The target is a DUF739 domain-containing protein from Bacillota, possibly a single domain of it.

Target sequence: MTVIYDYSKLRGLIKEYFGTMKYFANYLGISETSLNLRLQNKLPFKQDEIYKSLIGFKKNGEDLDKIFFCNQLLGKIKAIFMMT

Starting minibinder: SLSPEEEFVLYARANIHGVLQEMYEAEGGKLSERKKRKYVALFNEHLEKAKDNPRLRADLEDIIRLVQQ

The predicted pose of the binder on its target:
């Protein structure tokens, strides 16, 4: 279960709306180091971080999949249950 | 610029994603019975607020079924 999400769209939105990783990390209430771990697929984004991100980018829930890959994650859960 | 209704939809969908992520990290995709009850209650609360939003209601019903697996 080692899927690596390509966060290029998220990185572009961070630059466009917040300018720097440091400012965006501060907006989320986490350290820049913690943000980098999430962007490197070493830790998942939490619910509140996703919500705040979409608010900050002025996006709605339909953009969730394009930024955070919700549909891909849903498909993996359903596949797990089909195997068991 | 988001209306309160739009913010609720966003919050609800972020909660769905977060619970899916927790299930993905759990062995066999299964949550403890305590967490199943917690998330079912949360998503039923969201269903009550998802009045005339059939797409969100369908997704909430889907996550409720998945959580109870």
């Amino acid at each position: 279960m080692t899927v690596i999400y390509d966060y290029s769209k998220l990185r572009g939105l961070i630059k466009e709306y917040f300018g720097t990783m440091k400012y965006f990390a501060n907006y989320l209430g986490i350290s820049e180091t913690s943000l980098n771990l999430r962007l490197q697929n070493k830790l998942p984004f939490k619910q509140d971080e996703i919500y705040k991100s979409l608010i900050g980018f002025k996006k709605n829930g339909e953009d969730l999949d394009k930024i955070f890959f919700c549909n891909q994650l849903l498909g993996k859960i359903k596949a797990i249950f089909m195997m068991t | 610029s988001l209306s309160p209704e739009e913010e609720f939809v966003l919050y609800a969908r972020a909660n769905i994603h977060g619970v899916l992520q927790e299930m993905y990290e759990a062995e066999g995709g299964k949550l403890s019975e305590r967490k199943k009850r917690k998330y079912v209650a949360l998503f039923n609360e969201h269903l009550e607020k998802a009045k005339d939003n059939p797409r969100l209601r369908a997704d909430l019903e889907d996550i409720i079924r998945l959580v109870q697996q």

All structures here were computed rather than measured, so every effect on binding is a prediction.

## Mutant 1: position 2

Replacing L with Y at position 2 greatly reduced predicted binding. In the starting design, this loop leucine only grazed the target's I55 and K59. The mutant could not be placed reliably on the target, a loss that such light contacts do not explain.

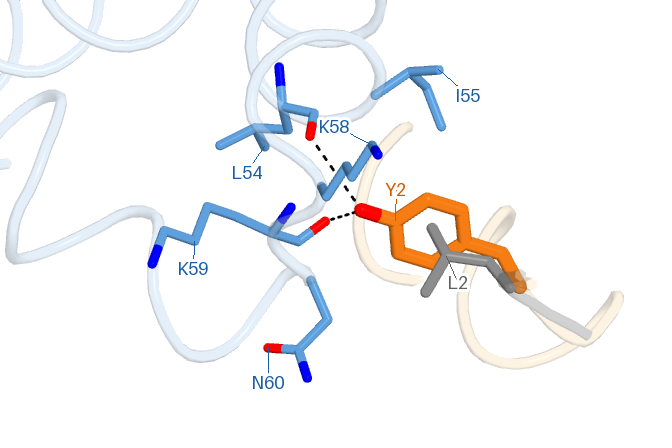
L to Y at position 2 (old side chain gray, new orange), with target I55, K59 and N60 in blue. Throughout, dashed lines are the polar contacts of just the one model drawn; the text follows the consensus of the predictions, so the two can differ.

## Mutant 2: positions 24, 62 and 66

Together, Y to L at position 24, D to E at 62 and L to I at 66 sharply reduced predicted binding. Y24 on helix 1 had rested against target L73, K76, I77 and I80. On helix 3, D62 had formed a salt bridge with target K78, and L66 had touched K78 and F81. No dependable pose emerged, and no single replacement can be blamed.

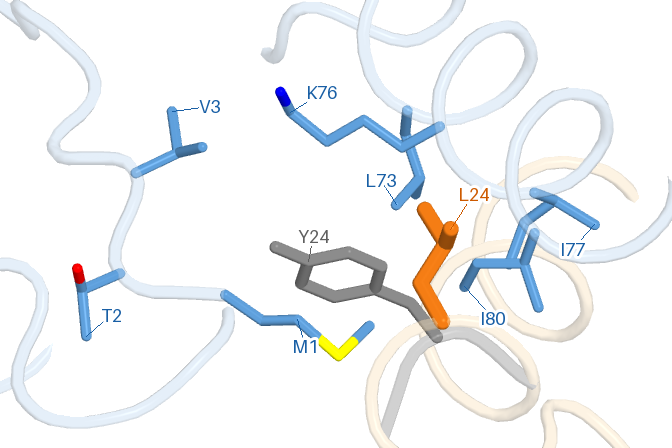
Y to L at position 24, overlaid on the earlier pose beside target L73, K76, I77 and I80.

## Mutant 3: position 66

With L to F at position 66 alone, predicted binding was greatly reduced. The leucine had lain against target K78 and F81. A larger, rigid ring may not have fitted there, though the modelled complex was too uncertain to show this.

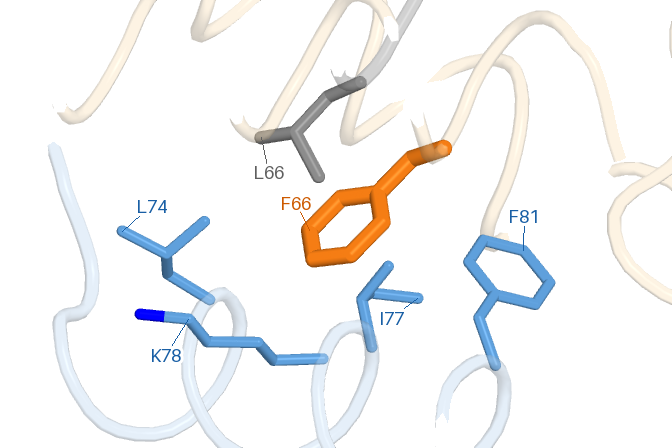
L to F at position 66, near target K78 and F81.

## Mutant 4: positions 13, 14 and 17

This mutant combined R to Q at position 13, A to I at 14 and H to A at 17, and predicted binding fell steeply. Along helix 1, R13 had touched target G61, A14 had met Y51, and H17 had sat among I50, F68, C70 and L73. Crowding at 14 or a cavity at 17 is plausible, but there was no trustworthy pose to check.

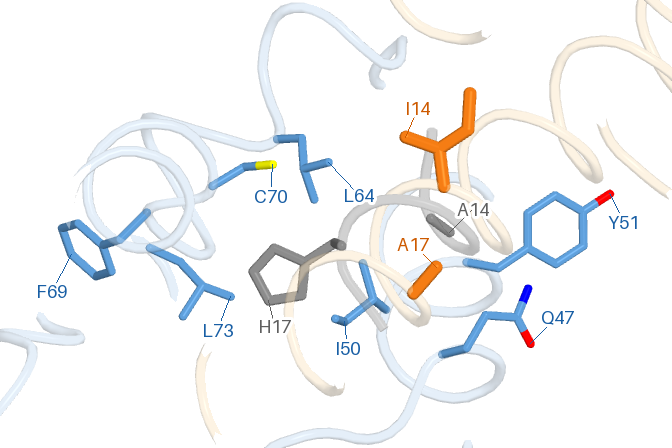
H to A at position 17 and A to I at 14, with target I50, Y51, C70 and L73.

## Mutant 5: position 20

L to Y at position 20 strongly reduced predicted binding and left the binder's placement unresolved. This helix 1 leucine had faced target L73, L74 and I77, an aliphatic patch that may have been a poor home for tyrosine's bulk and hydroxyl.

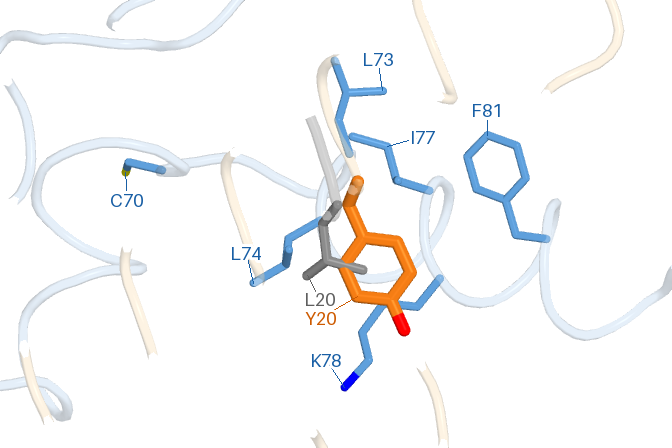
L to Y at position 20, beside target L73, L74 and I77.

## Mutant 6: position 11

After Y to K at position 11, predicted binding was reduced, though less severely than in the preceding mutants. Y11 on helix 1 had leaned on target Y51, and a flexible, charged lysine probably substituted poorly for that aromatic contact. Its own contacts could not be established.

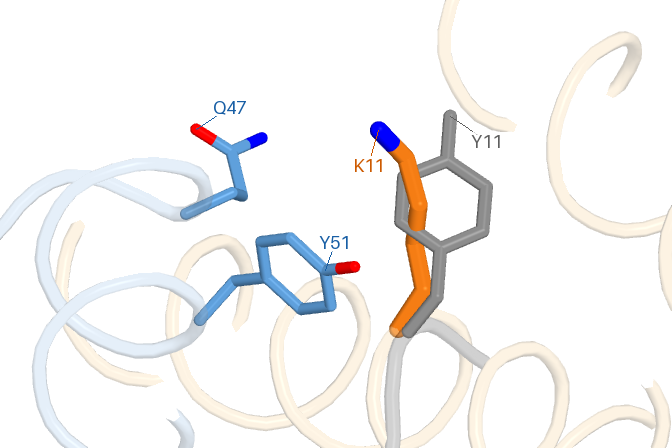
Y to K at position 11, with target Q47 and Y51.

## Mutant 7: positions 2, 62 and 66

Combining L to P at position 2, D to L at 62 and L to M at 66 greatly reduced predicted binding. Leucine could not preserve D62's salt bridge to target K78, but the contacts of L2 (target I55, K59) and L66 (target K78, F81) were also at stake. The pose was uncertain and the effects cannot be separated.

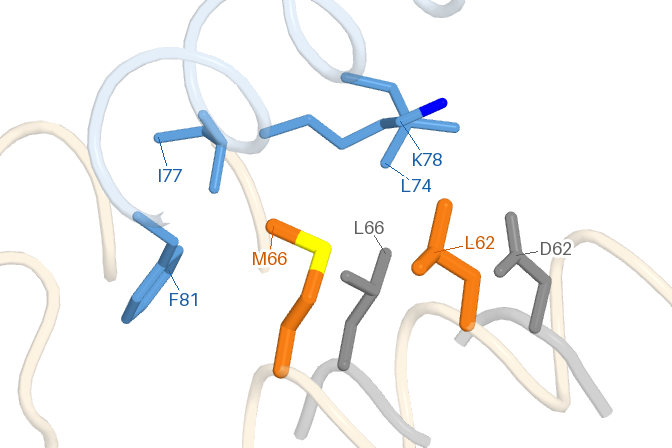
L to M at position 66 and D to L at 62, near target K78 and F81.

## Mutant 8: position 25

E to F at position 25 greatly improved predicted binding, and this mutant displaced the starting design as the incumbent. The helix 1 glutamate had only brushed target P44, whereas phenylalanine lay along the loop of N41, K42, L43 and P44. Burying a ring against that loop probably drove the gain.

Contacts changed elsewhere too. Binder R13 gained a salt bridge to target D65, while binder H17 left I50 and F68 to touch L64 and hydrogen-bond to D65. Binder L10 lost contact with target N60.

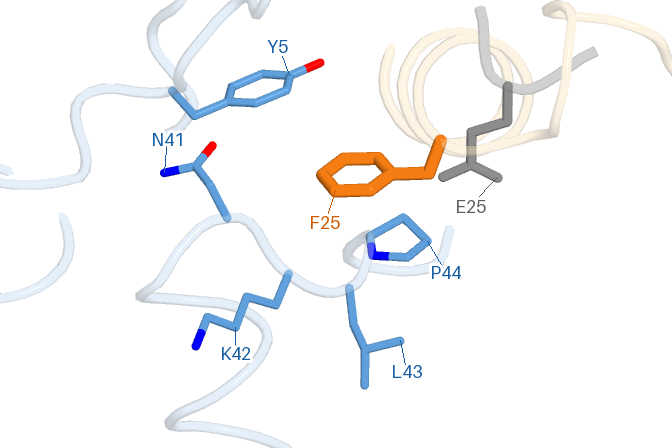
E to F at position 25, beside target N41, K42, L43 and P44.

## Mutant 9: position 21

Made on the new incumbent, Q to L at position 21 sharply reduced predicted binding. This helix 1 glutamine had nestled against target Y5, P44 and F45, hydrogen-bonding to Y7 and the F45 backbone. Leucine's side chain can make neither bond, which may be why no convincing pose was found.

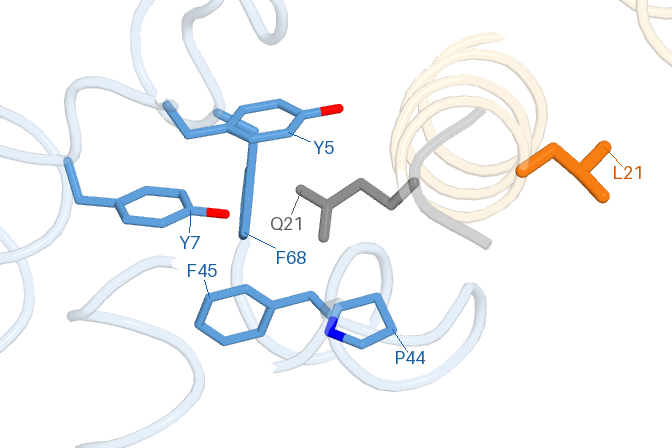
Q to L at position 21, overlaid on the earlier pose with target Y5, Y7, P44 and F45.

## Mutant 10: position 59

D to N at position 59 left predicted binding essentially unchanged, and the incumbent stayed. Neither side chain made steady contact with the target from this helix 3 site, although binder L10 regained its contact with target N60.

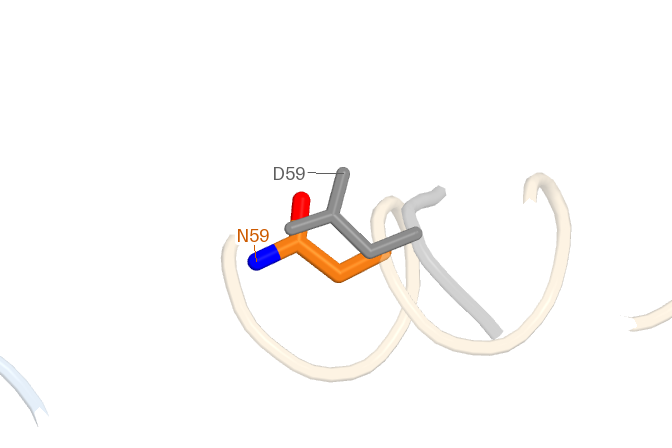
D to N at position 59, with no target residue near enough to draw.

## Mutant 11: positions 14, 15 and 21

With A to W at position 14, N to H at 15 and Q to W at 21, predicted binding was heavily reduced. A14 had sat against target I50 and Y51, N15 had skimmed Q47, and Q21 had bonded to Y7 and the F45 backbone. The binder had no clear placement, perhaps because the tryptophans crowded the interface or those bonds were lost.

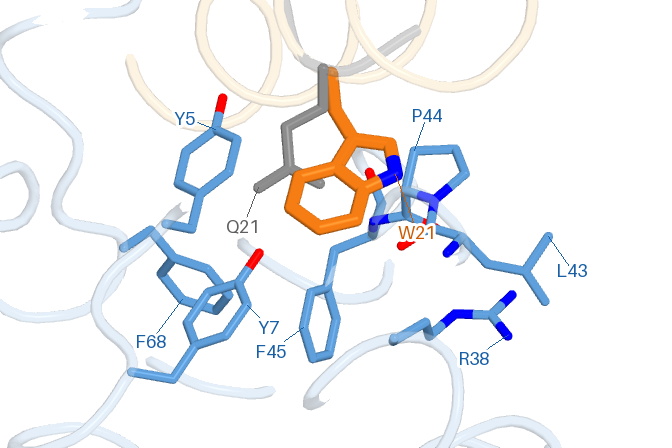
Q to W at position 21, overlaid on the earlier pose near target Y5, Y7, P44 and F45.

## Mutant 12: position 25

F to K at position 25 greatly reduced predicted binding. Lysine still touched target P44 and added a hydrogen bond to the N41 backbone, but gave up the ring's packing against N41, K42 and L43. Broad coverage of this loop apparently mattered more than the polar contact.

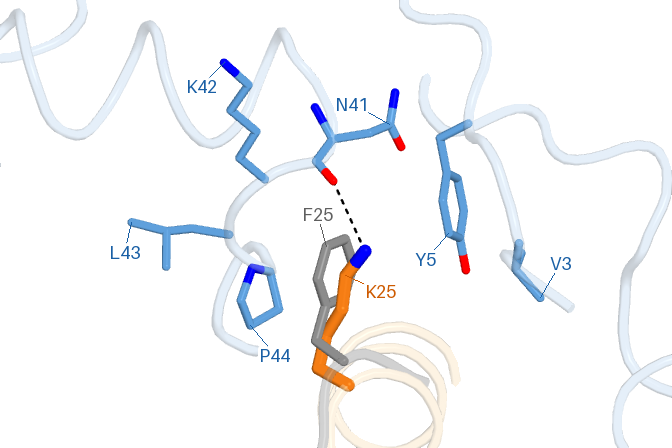
F to K at position 25, with target N41, K42, L43 and P44.

## Mutant 13: position 39

Y to F at position 39, on helix 2, reduced predicted binding. Removing the hydroxyl ended a glancing contact with target Q47, and binder R13 lost its salt bridge to D65. The hydroxyl may have helped seat the binder.

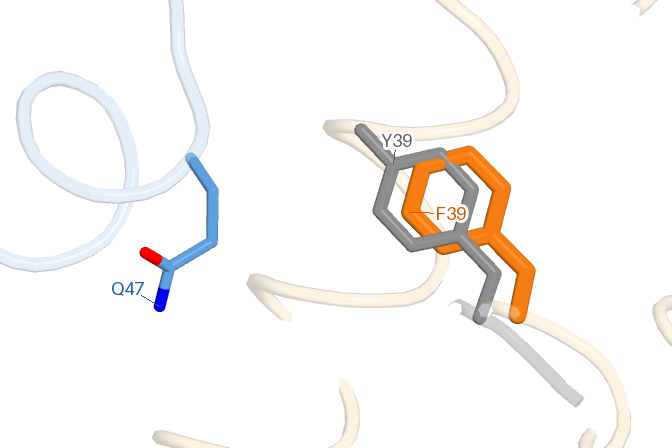
Y to F at position 39, beside target Q47.

## Mutant 14: position 17

Following H to F at position 17, predicted binding dropped sharply. Histidine had touched target L64 and D65 and hydrogen-bonded to D65. Phenylalanine instead met I50, F68, C70 and L73, and binder Q21 lost its packing against target F45. The new nonpolar contacts seemingly could not repay those losses.

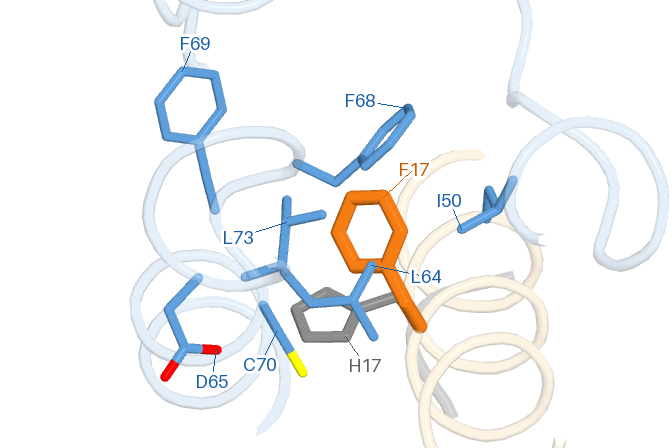
H to F at position 17, among target I50, L64, D65, F68, C70 and L73.

## Mutant 15: positions 13, 21 and 55

R to Y at position 13, Q to I at 21 and R to E at 55 together greatly reduced predicted binding. R13 and helix 3's R55 had both formed salt bridges with target D65, and neither successor held a steady contact. I21 touched target Y5 and P44 without glutamine's hydrogen bonds, and binder H17 lost its bond to D65. Any of these polar losses could have contributed.

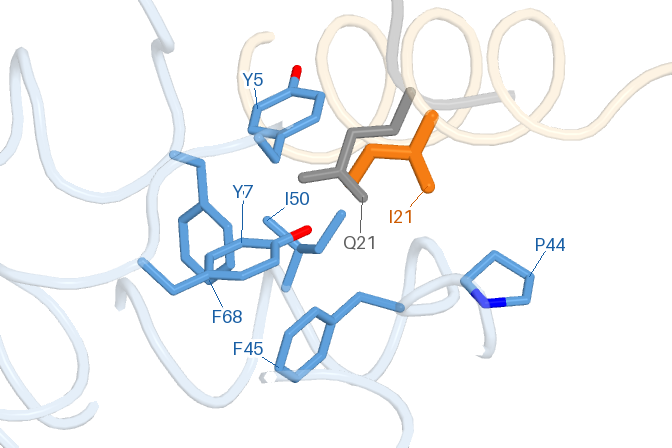
Q to I at position 21, near target Y5, Y7, P44 and F45.

## Mutant 16: position 65

With R to W at position 65, predicted binding was about unchanged. The helix 3 arginine had no steady partner, while tryptophan reached target K78 and M82. The added contact brought no evident benefit, and the replacement was not kept.

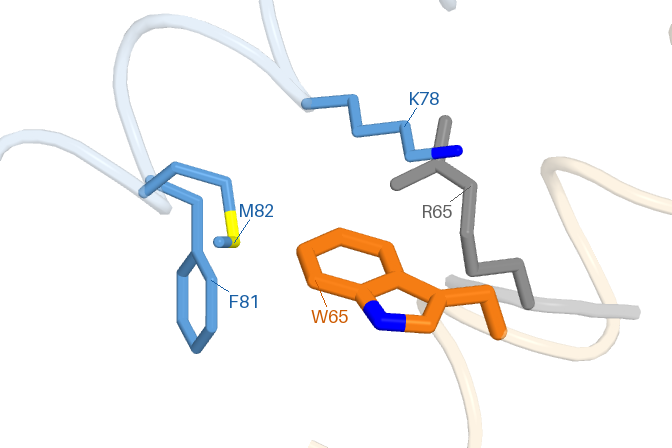
R to W at position 65, with target K78, F81 and M82.

## Mutant 17: position 13

R to K at position 13 improved predicted binding and joined F25 in the incumbent. Lysine kept the salt bridge to target D65 and also touched G61, suggesting that the slimmer cation fitted better. Binder R55 gained a salt bridge to target E62, while binder D59 came near the like-charged target D65.

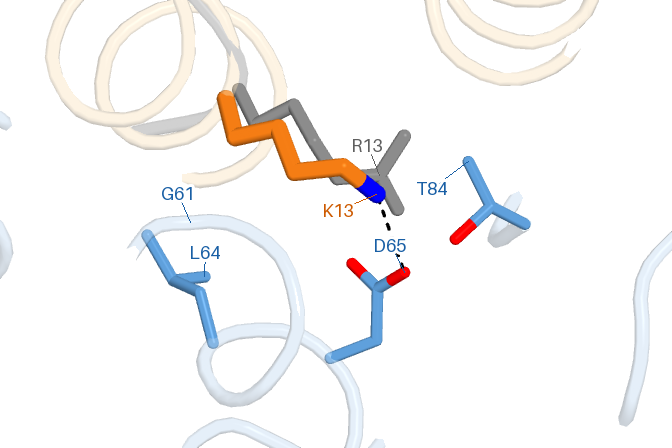
R to K at position 13, beside target G61, L64 and D65.

## Mutant 18: positions 21, 25 and 63

Q to A at position 21, F to E at 25 and I to V at 63 reduced predicted binding by a wide margin, leaving no reliable pose. I63 on helix 3 had no steady target contact. The likelier causes were losing Q21's bonds to target Y7 and F45, and F25's coverage of the target's N41 to P44 loop.

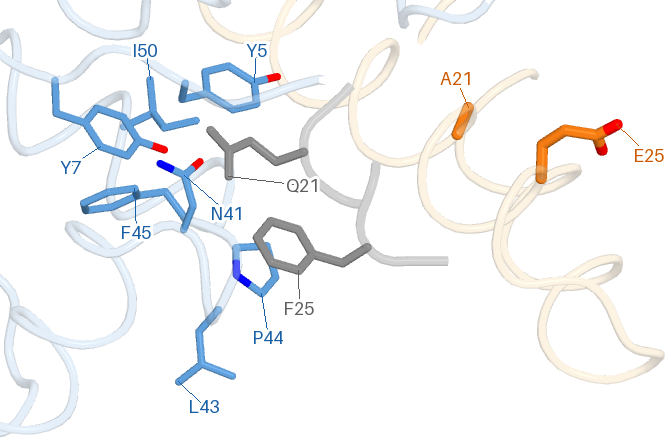
Q to A at position 21 and F to E at 25, overlaid on the earlier pose with target Y7, N41, P44 and F45.

## Mutant 19: positions 20, 59 and 62

L to I at position 20, D to N at 59 and D to A at 62 improved predicted binding, and all were kept. L20 had only grazed target Y5, D59 had sat near target D65, and D62 no longer had a steady partner. The binder shifted so that I20 met target I77 and I80, A62 touched I80, and N59 lay against F81 while hydrogen-bonding to the I80 backbone.

Binder K13 and I16 also reached target F81, and H17 reached I77. In exchange, binder L66 left F81, and K13 and R55 lost their salt bridges to target D65 and E62, respectively. Better hydrophobic packing and less charge repulsion may both have helped. No replacement can take sole credit, and N59 alone had been neutral on an earlier incumbent.

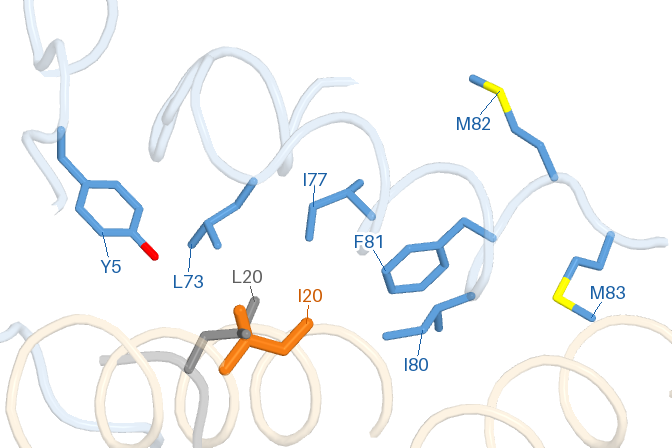
L to I at position 20, with target Y5, I77, I80 and F81.

## The resulting design and the target's preferences

Mutant 19 was the best design overall, with a confidently modelled interface and greatly improved predicted binding over the start. It carried R to K at position 13, L to I at 20, E to F at 25, D to N at 59 and D to A at 62.

Final sequence: SLSPEEEFVLYAKANIHGVIQEMYFAEGGKLSERKKRKYVALFNEHLEKAKDNPRLRANLEAIIRLVQQ

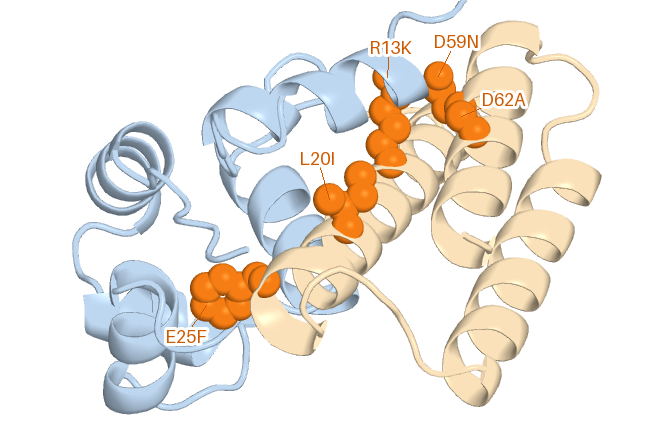
The whole final complex, with the target pale blue, the binder pale orange and side chains that differ from the start as orange spheres.

The predictions favored an interface carried mainly by binder helix 1. The clearest preference was for phenylalanine at 25, covering the target's N41 to P44 loop. Polar side chains did better than the hydrophobic ones tried at 21, where glutamine bonded to target Y7 and the F45 backbone, and at 17, where histidine lay beside target L64 and D65. Binder L10, Y11 and a small A14 gathered around target Y51, and lysine was preferred to arginine at 13.

Tyrosine was favored at 39, where it ended up hydrogen-bonded to target Q47. Binder I20, N59 and A62 were favored as an uncharged set facing target I77, I80 and F81. The models argued against glutamate or lysine at 25, lysine at 11, and trading the hydrogen-bonding groups at 17 or 21 for hydrophobic bulk. In the starting pose, they also disfavored the aromatic rings tried at 2, 20 and 66.